# Minibinder changes against an IS3 family transposase

The target was an IS3 family transposase from Bacillales.

Target sequence: MTKFTSGDKMNAVIRYQDGSESIKDIAKSLRANHEVVRMWIKQFEYHEIQAFEKGYTTYSSQYKLDVLNYMIEHGTSPNEAAVIFNISSPGLIRKWRI

Starting minibinder: NNAERRRKIRRYGFILRVLARNVAEAGEEGDAENLRDLKEALRRLIKLLAKYPDSPEARKLKKQAMALLAEAERLEKIVSQ

The two are predicted to dock like this:
């Protein structure tokens, strides 16, 4: 089972932005599922739109996990965690649980 | 056209900012494999930026990307030994 790095994801994003390769071609070269690569590219485009238009801060996977672990250890709600960690919306934290 | 060129260069700038964060995180985690993958991503981005030699913005981003690539190389050596 192959683990993908953040570099693998960013290589896929850049290759797609170049316009010379399809998602299917990129996935084949990485031995990755076509839908997974599509999700990486759509996730990146979503982050780009959010960063430019709404000013939302994108959060790393480790940061999300740290917040969720803190909430479990201290019994804090998403509303409380949003205040403690200066996260723009408790709805984001609820989505991270999924 | 000029509008499309500006959009592409702006997007490359955003990609560089994401790469800078990823390089820092990979270095902190001691993740040599990810640092090598991130160097490859930076080399690809530098090639794309080189397509716009008459753009001051692209030249500036290219210099920044080359500096980040050098930093990723330094971090890889540190975390590997």
């Amino acid at each position: 089972m192959t683990k993908f790095t953040s570099g693998d994801k960013m290589n896929a994003v850049i290759r797609y932005q170049d316009g010379s390769e399809s998602i299917k071609d990129i996935a084949k070269s990485l031995r990755a599922n076509h839908e997974v690569v599509r999700m990486w590219i759509k996730q990146f485009e979503y982050h780009e739109i959010q960063a430019f238009e709404k000013g939302y801060t994108t959060y790393s996977s480790q940061y999300k996990l740290d917040v969720l672990n803190y909430m479990i250890e201290h019994g804090t709600s998403p509303n409380e965690a949003a205040v403690i960690f200066n996260i723009s919306s408790p709805g984001l934290i609820r989505k991270w649980r999924i | 056209n000029n509008a499309e060129r500006r959009r592409k260069i702006r997007r490359y700038g955003f990609i560089l900012r994401v790469l800078a964060r990823n390089v820092a995180e990979a270095g902190e985690e001691g993740d040599a494999e990810n640092l090598r993958d991130l160097k490859e991503a930076l080399r690809r981005l530098i090639k794309l930026l080189a397509k716009y030699p008459d753009s001051p913005e692209a030249r500036k981003l290219k210099k920044q990307a080359m500096a980040l690539l050098a930093e990723a190389e330094r971090l890889e050596k540190i975390v590997s030994q």

All structures and binding effects here were predicted by computation, and none was measured in an experiment.

## The Met10 patch and the Asn11 edge

Step 1 combined Val18→Arg, Leu19→Arg and Leu48→Glu in the binder. On its first helix, Val18 had touched target Met10 and Phe44, and Leu19 target Met10; on its second, Leu48 had touched target Asp18. The variant was predicted to bind far more weakly than the starting design, which was kept. No reliable pose emerged. Charges against a hydrophobic patch and an acid beside target Asp18 were both plausible causes.

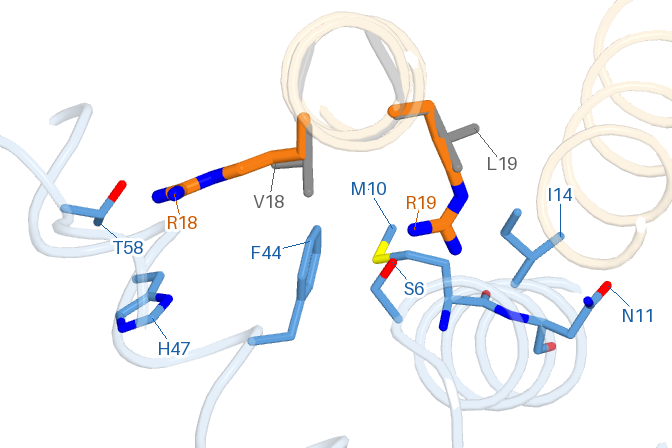
Val18→Arg and Leu19→Arg laid onto the earlier pose near target Met10 and Phe44, with old side chains gray, new ones orange and target residues blue. Dashes in these pictures mark polar contacts in a single prediction; a bond that most other predictions lack is treated as absent in the text.

Step 2 made Glu40→Gln, at a second-helix position resting against target Asn11. Predicted affinity turned out essentially unchanged, and the change was not kept. Glutamine made the same contact, suggesting that the charge mattered little.

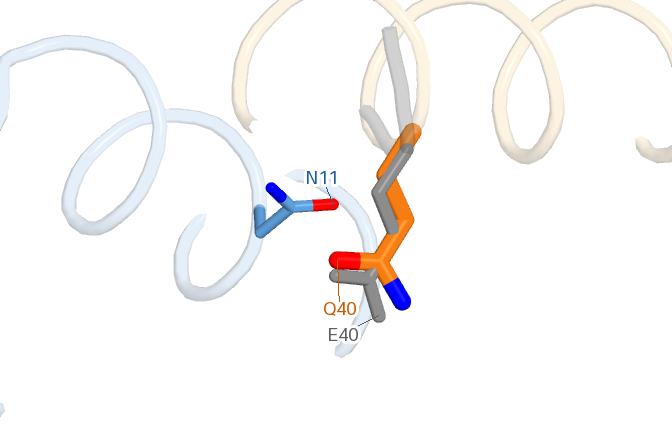
Glu40→Gln beside target Asn11.

Step 3 paired Leu19→Tyr with Glu33→Asp. The old residues had touched target Met10 and Thr5, respectively. Relative to the best design so far, the pair greatly weakened the predicted association and was dropped. The binder could not be placed with confidence. Tyrosine may have crowded target Met10, though the shorter acid could also have contributed.

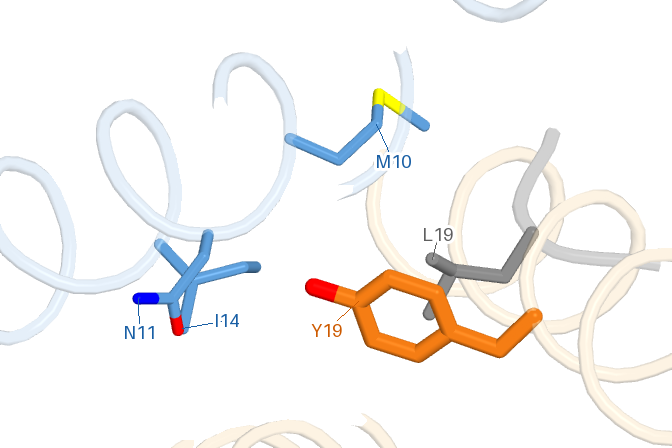
Leu19→Tyr near target Met10, Asn11 and Ile14.

Step 4 evaluated Asp37→Trp on the second helix. The aspartate had hydrogen-bonded to target Thr5, touched Gly7 and sat near the like-charged Asp8, while its backbone bonded to target Asn11. This binder was predicted to bind more weakly than the best design so far and was set aside. Tryptophan kept the target Gly7 and Asn11 contacts but lost the Thr5 bond, which apparently outweighed any relief from repulsion.

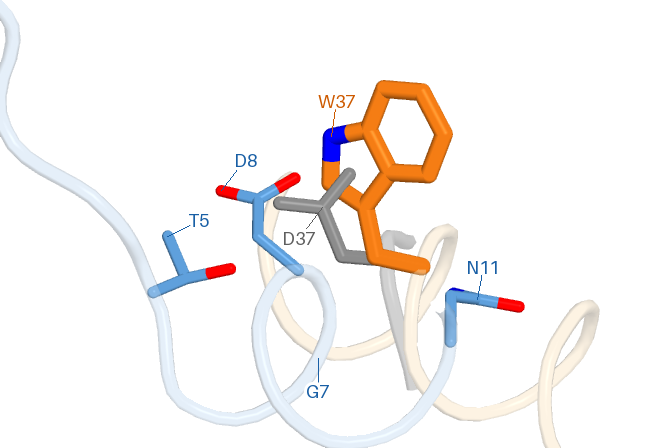
Asp37→Trp among target Thr5, Gly7, Asp8 and Asn11.

## The Glu48 loop and neighboring contacts

Step 5 made Phe14→Lys on the first helix, where the ring had lain against target Phe44, His47, Glu48 and Ala51. Computed affinity came out higher, and this became the best design so far. Lys14 formed a salt bridge with target Glu48 and touched Ile49. Binder Arg17, Val18 and Arg21 also reached target Ile49, while binder Arg11 lost its bridge to target Glu48 and Ala41 its contact with target Met10. Replacing the ring with a flexible, positive side chain probably let the helix settle against this loop.

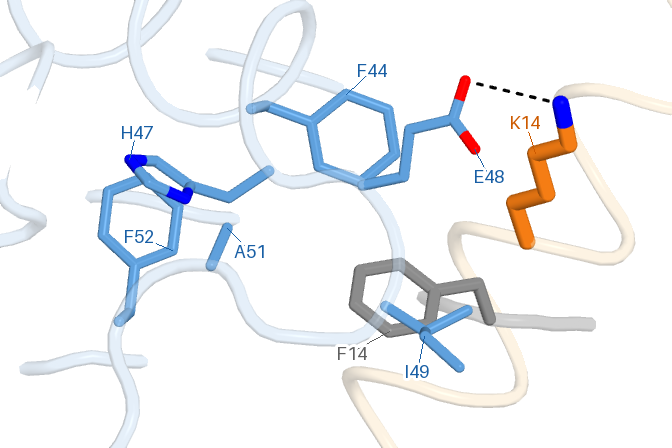
Phe14→Lys near target Phe44, His47, Glu48 and Ile49.

Step 6 combined Leu19→Phe, Glu29→Asp and Arg44→Glu. Leu19 had touched target Met10, and Glu29 had formed a salt bridge with target Lys54. Arg44 had hydrogen-bonded to target Asn11 and lain against Ile14 and the like-charged Arg15. The changes sharply weakened the modelled association and were discarded. With no dependable pose, the cause remained open, but an acid placed near target Arg15 was evidently not enough to compensate.

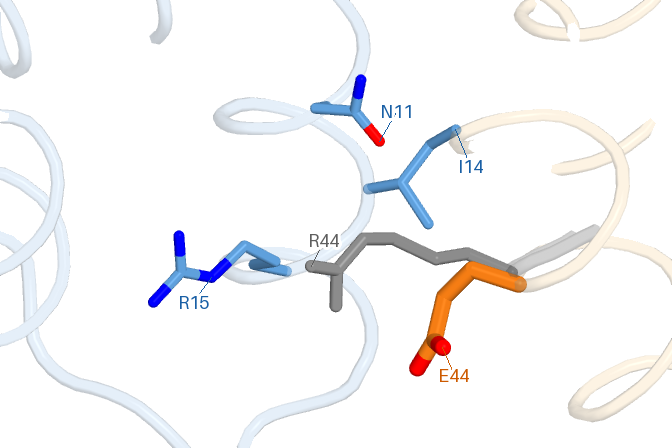
Arg44→Glu laid onto the earlier pose near target Asn11, Ile14 and Arg15.

Step 7 evaluated Lys14→Ala with Glu25→Asp. Lys14 had held target Glu48 and Ile49, whereas Glu25 had only grazed target Lys54. Binding was predicted to be weaker than for the best design so far, which stood. Ala14 still touched target Glu48 but lost the bridge and Ile49, and Asp25 made no lasting contact. Binder Arg11 and Arg17 also let go of target Gln17 and Ile49, respectively. Alanine may have been too short, although its effect was not isolated.

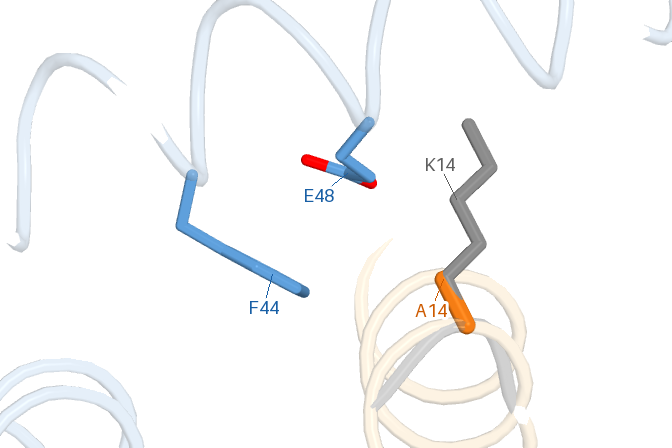
Lys14→Ala near target Phe44 and Glu48, with the old binder laid onto the new pose.

## The second helix along Gly7 and Asn11

Step 8 made Glu40→Thr, at a residue now only brushing target Asn11. Predicted affinity stayed about the same, so glutamate remained. Threonine's contact was equally faint, as would suit a peripheral position.

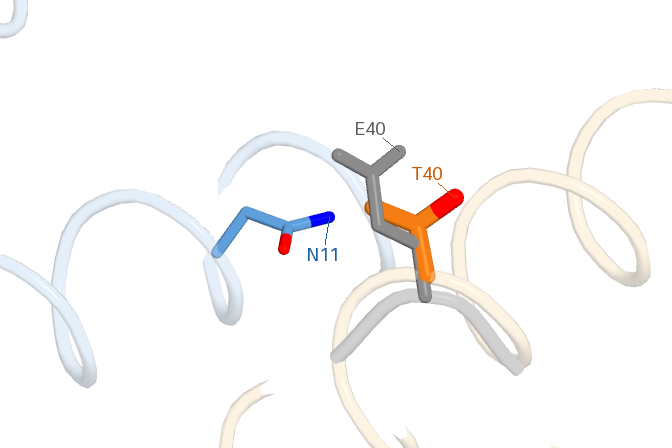
Glu40→Thr beside target Asn11.

Step 9 made Leu38→Pro, where leucine had packed against target Gly7. This greatly weakened the predicted association and was not retained. No convincing complex formed. Proline lacks the backbone hydrogen that a helix needs for bonding, so it probably distorted the stretch facing target Thr5 through Asn11.

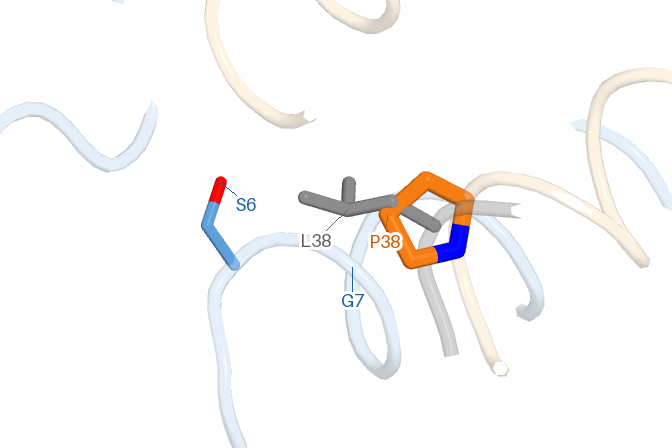
Leu38→Pro near target Ser6 and Gly7.

## Contacts across both helices

Step 10 evaluated Lys14→His with Glu40→His. The lysine had bridged to target Glu48 and touched Ile49; the glutamate had skimmed target Asn11. This binder was expected to bind far more weakly than the best design so far and was dropped. His14 hydrogen-bonded to target Glu48 without a salt bridge, and His40 packed against target Asn11. Both His14 and binder Arg17 lacked contact with target Ile49. As in step 7, disengagement from that loop was a likely contributor.

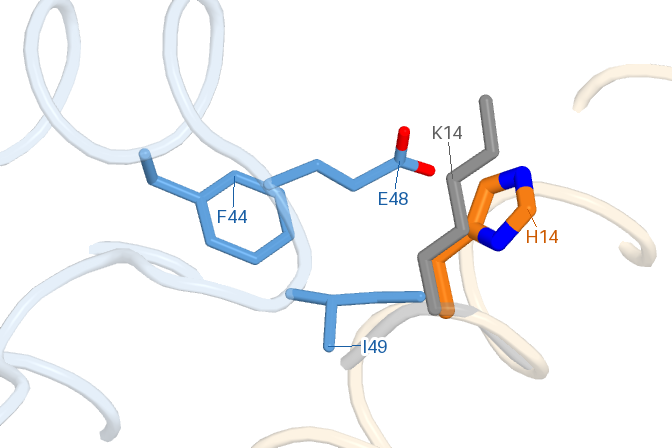
Lys14→His near target Phe44, Glu48 and Ile49.

Step 11 paired Val18→Ala with Glu40→Gln. Val18 had touched target Met10 and Ile49, and Glu40 had been marginally against target Asn11. Modelled affinity proved about equal, and neither change was kept. Both new residues preserved those contacts, while binder Arg21 and Glu25 rearranged along the target loop from Ile49 to Lys54. A methyl group seemed sufficient at binder position 18.

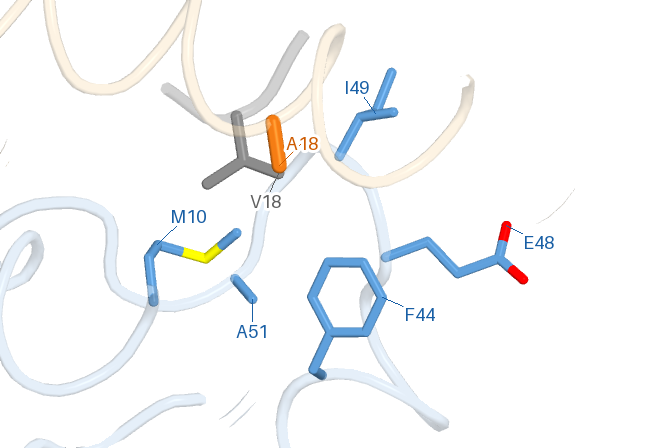
Val18→Ala near target Met10, Phe44 and Ile49.

Step 12 combined Asn34→Tyr and Arg44→Ser on the second helix. Asn34 had hydrogen-bonded to target Thr5, Ser6 and the Gly7 backbone, and Arg44 had spanned target Asn11, Ile14 and Arg15. The pair greatly weakened the computed association and was discarded. The pose became uncertain, possibly because two polar anchors had been replaced at once.

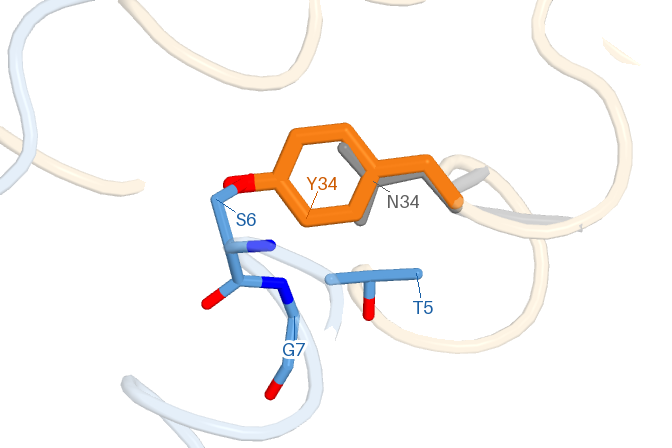
Asn34→Tyr laid onto the earlier pose near target Thr5, Ser6 and Gly7.

Step 13 evaluated Lys14→Val, Ile15→Met and Glu25→Arg. Lys14 had engaged target Glu48 and Ile49, Ile15 had packed against target Met10, Val13, Ile14 and Phe44, and Glu25 had grazed target Lys54. This binder was predicted to bind about as strongly as the best design so far, which was retained. Val14 touched target Phe44, Glu48 and Ile49, Met15 traded target Val13 for Gln17, and Arg25 bonded to the backbone of target Phe52 and Glu53. These contacts may have offset the lost salt bridges to target Glu48 and Lys54.

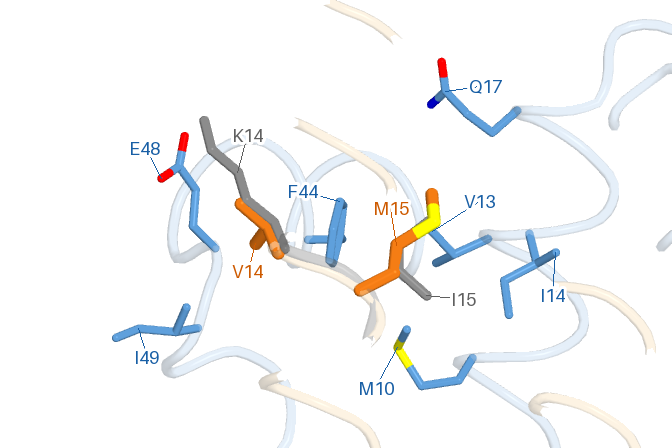
Ile15→Met and Lys14→Val near target Met10, Ile14, Phe44, Glu48 and Ile49.

## The Thr5–Asp8 region and the Glu53 loop

Step 14 combined Tyr12→Leu, Asp37→Asn and Ala41→Gly. Tyr12 had lightly touched target Gln17, Asp37 had bonded to target Thr5 while sitting near Asp8, and the Ala41 backbone had bonded to target Asn11. Predicted affinity turned out higher, and all three changes were carried forward. Leu12 and Gly41 kept their predecessors' contacts. Asn37 retained the target Thr5 bond and added one to Asp8. Turning repulsion into a hydrogen bond was a plausible explanation, but no variant tested it alone.

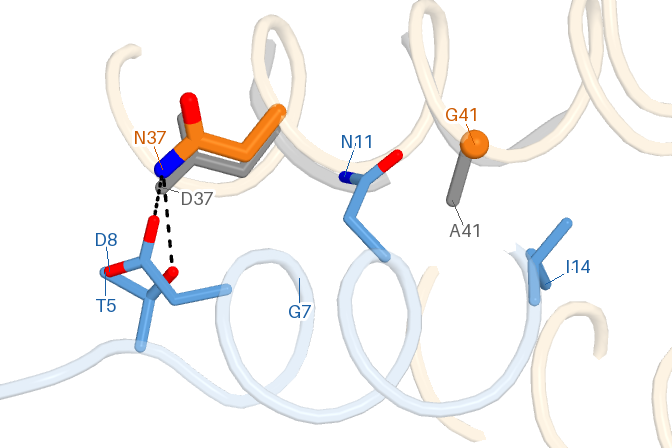
Asp37→Asn and Ala41→Gly near target Thr5, Asp8 and Asn11.

Step 15 paired Val18→Ala with Asn22→Leu on the first helix. Val18 had touched target Met10 and Ile49, and Asn22 target Ser6. Relative to the best design so far, the pair strengthened the predicted association, and both were kept. Ala18 added target Phe44, Leu22 reached target Met10 and Glu53 as well as Ser6, and binder Glu25 engaged target Lys54. Binder Lys14 slipped off target Ile49, but Arg17 still touched it and Arg21 now packed there. Leucine may have extended the hydrophobic patch, perhaps helped by its smaller neighbor; their shares were not separated.

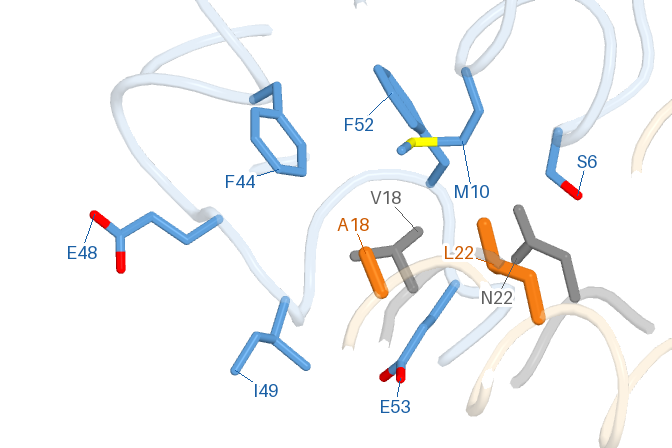
Val18→Ala and Asn22→Leu near target Ser6, Met10, Phe44 and Glu53.

Step 16 evaluated Asn34→Tyr, Asn37→Lys and Arg44→Asn. The two asparagines had hydrogen-bonded across target Thr5 to Asp8, and Arg44 to target Asn11. This binder was predicted to bind far more weakly than the best design so far and was set aside. Tyr34 merely packed against target Ser6 and Gly7, and Asn44 hardly reached target Ile14 and Arg15. Lys37 gained a salt bridge to target Asp8, which apparently could not repay the lost hydrogen bonds.

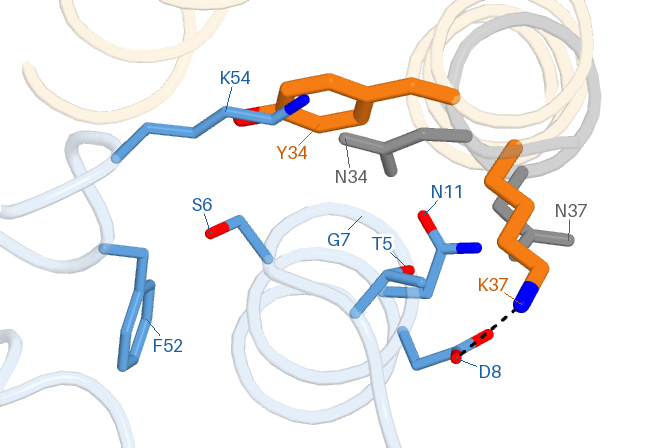
Asn37→Lys and Asn34→Tyr near target Thr5, Ser6, Gly7 and Asp8.

Step 17 paired Asn37→Phe with Glu40→Tyr. Asn37 had bonded to target Thr5 and Asp8, and Glu40 had rested on target Asn11. Computed affinity came out lower, and the pair was dropped. Phe37 covered target Thr5, Gly7 and Asp8 without hydrogen-bonding to them, Tyr40 only brushed target Asn11, and binder Arg44 lost its bond to that residue. As with tryptophan, aromatic packing seemed a poor substitute for polar contacts.

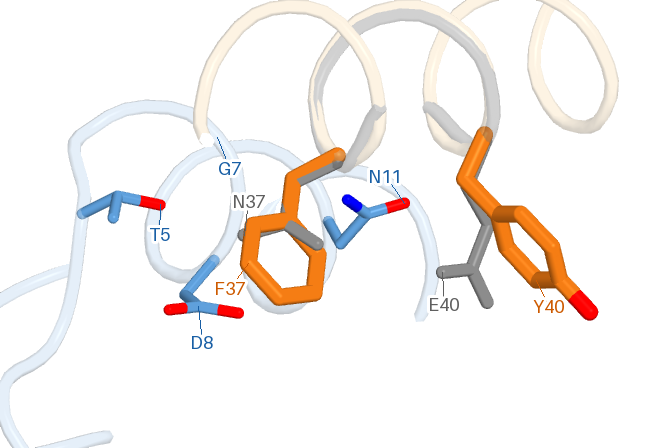
Asn37→Phe and Glu40→Tyr near target Thr5, Gly7, Asp8 and Asn11.

## The whole interface

The overall best design came from step 15 and carried Tyr12→Leu, Phe14→Lys, Val18→Ala, Asn22→Leu, Asp37→Asn and Ala41→Gly. It was predicted to bind far more strongly than the starting design, with a confidently modelled interface.

Final sequence: NNAERRRKIRRLGKILRALARLVAEAGEEGDAENLRNLKEGLRRLIKLLAKYPDSPEARKLKKQAMALLAEAERLEKIVSQ

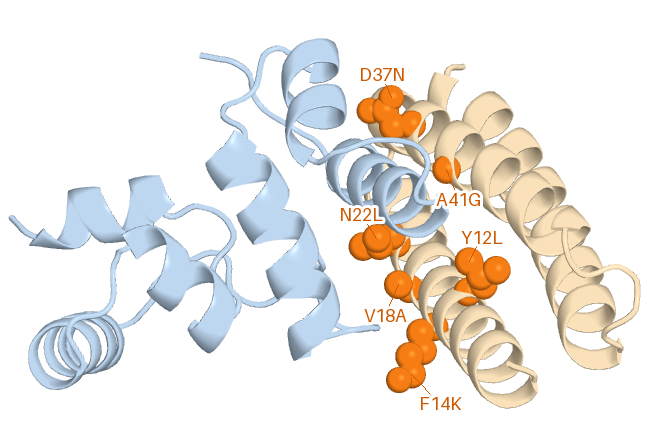
The final complex, with the target pale blue, the binder pale orange and side chains that differ from the start as orange spheres.

On the first helix, the predictions favored aliphatic side chains around target Met10 and Phe44: binder Ile15, Ala18, Leu19 and Leu22. Every variant with arginine or an aromatic at binder position 19 lost its pose, though always alongside other changes. The target loop from Glu48 to Lys54 suited long, charged partners, with binder Lys14 pairing with target Glu48, Arg21 with target Glu53 and Glu29 with target Lys54. At position 14, lysine outperformed phenylalanine, valine was tolerated in combination, and variants with alanine or histidine fared worse.

On the second helix, the predictions favored compact amides at binder positions 34 and 37, bonding to target Thr5 through Asp8. They also favored keeping binder Arg44 against target Asn11 and Ile14, although it was never changed alone. Binder Leu48 and Lys51 met target Asp18, and position 40 accepted glutamate, glutamine or threonine. The predictions argued against proline in this helix, charged residues against the Met10 patch, and bulky rings in place of the hydrogen bonds to target Thr5.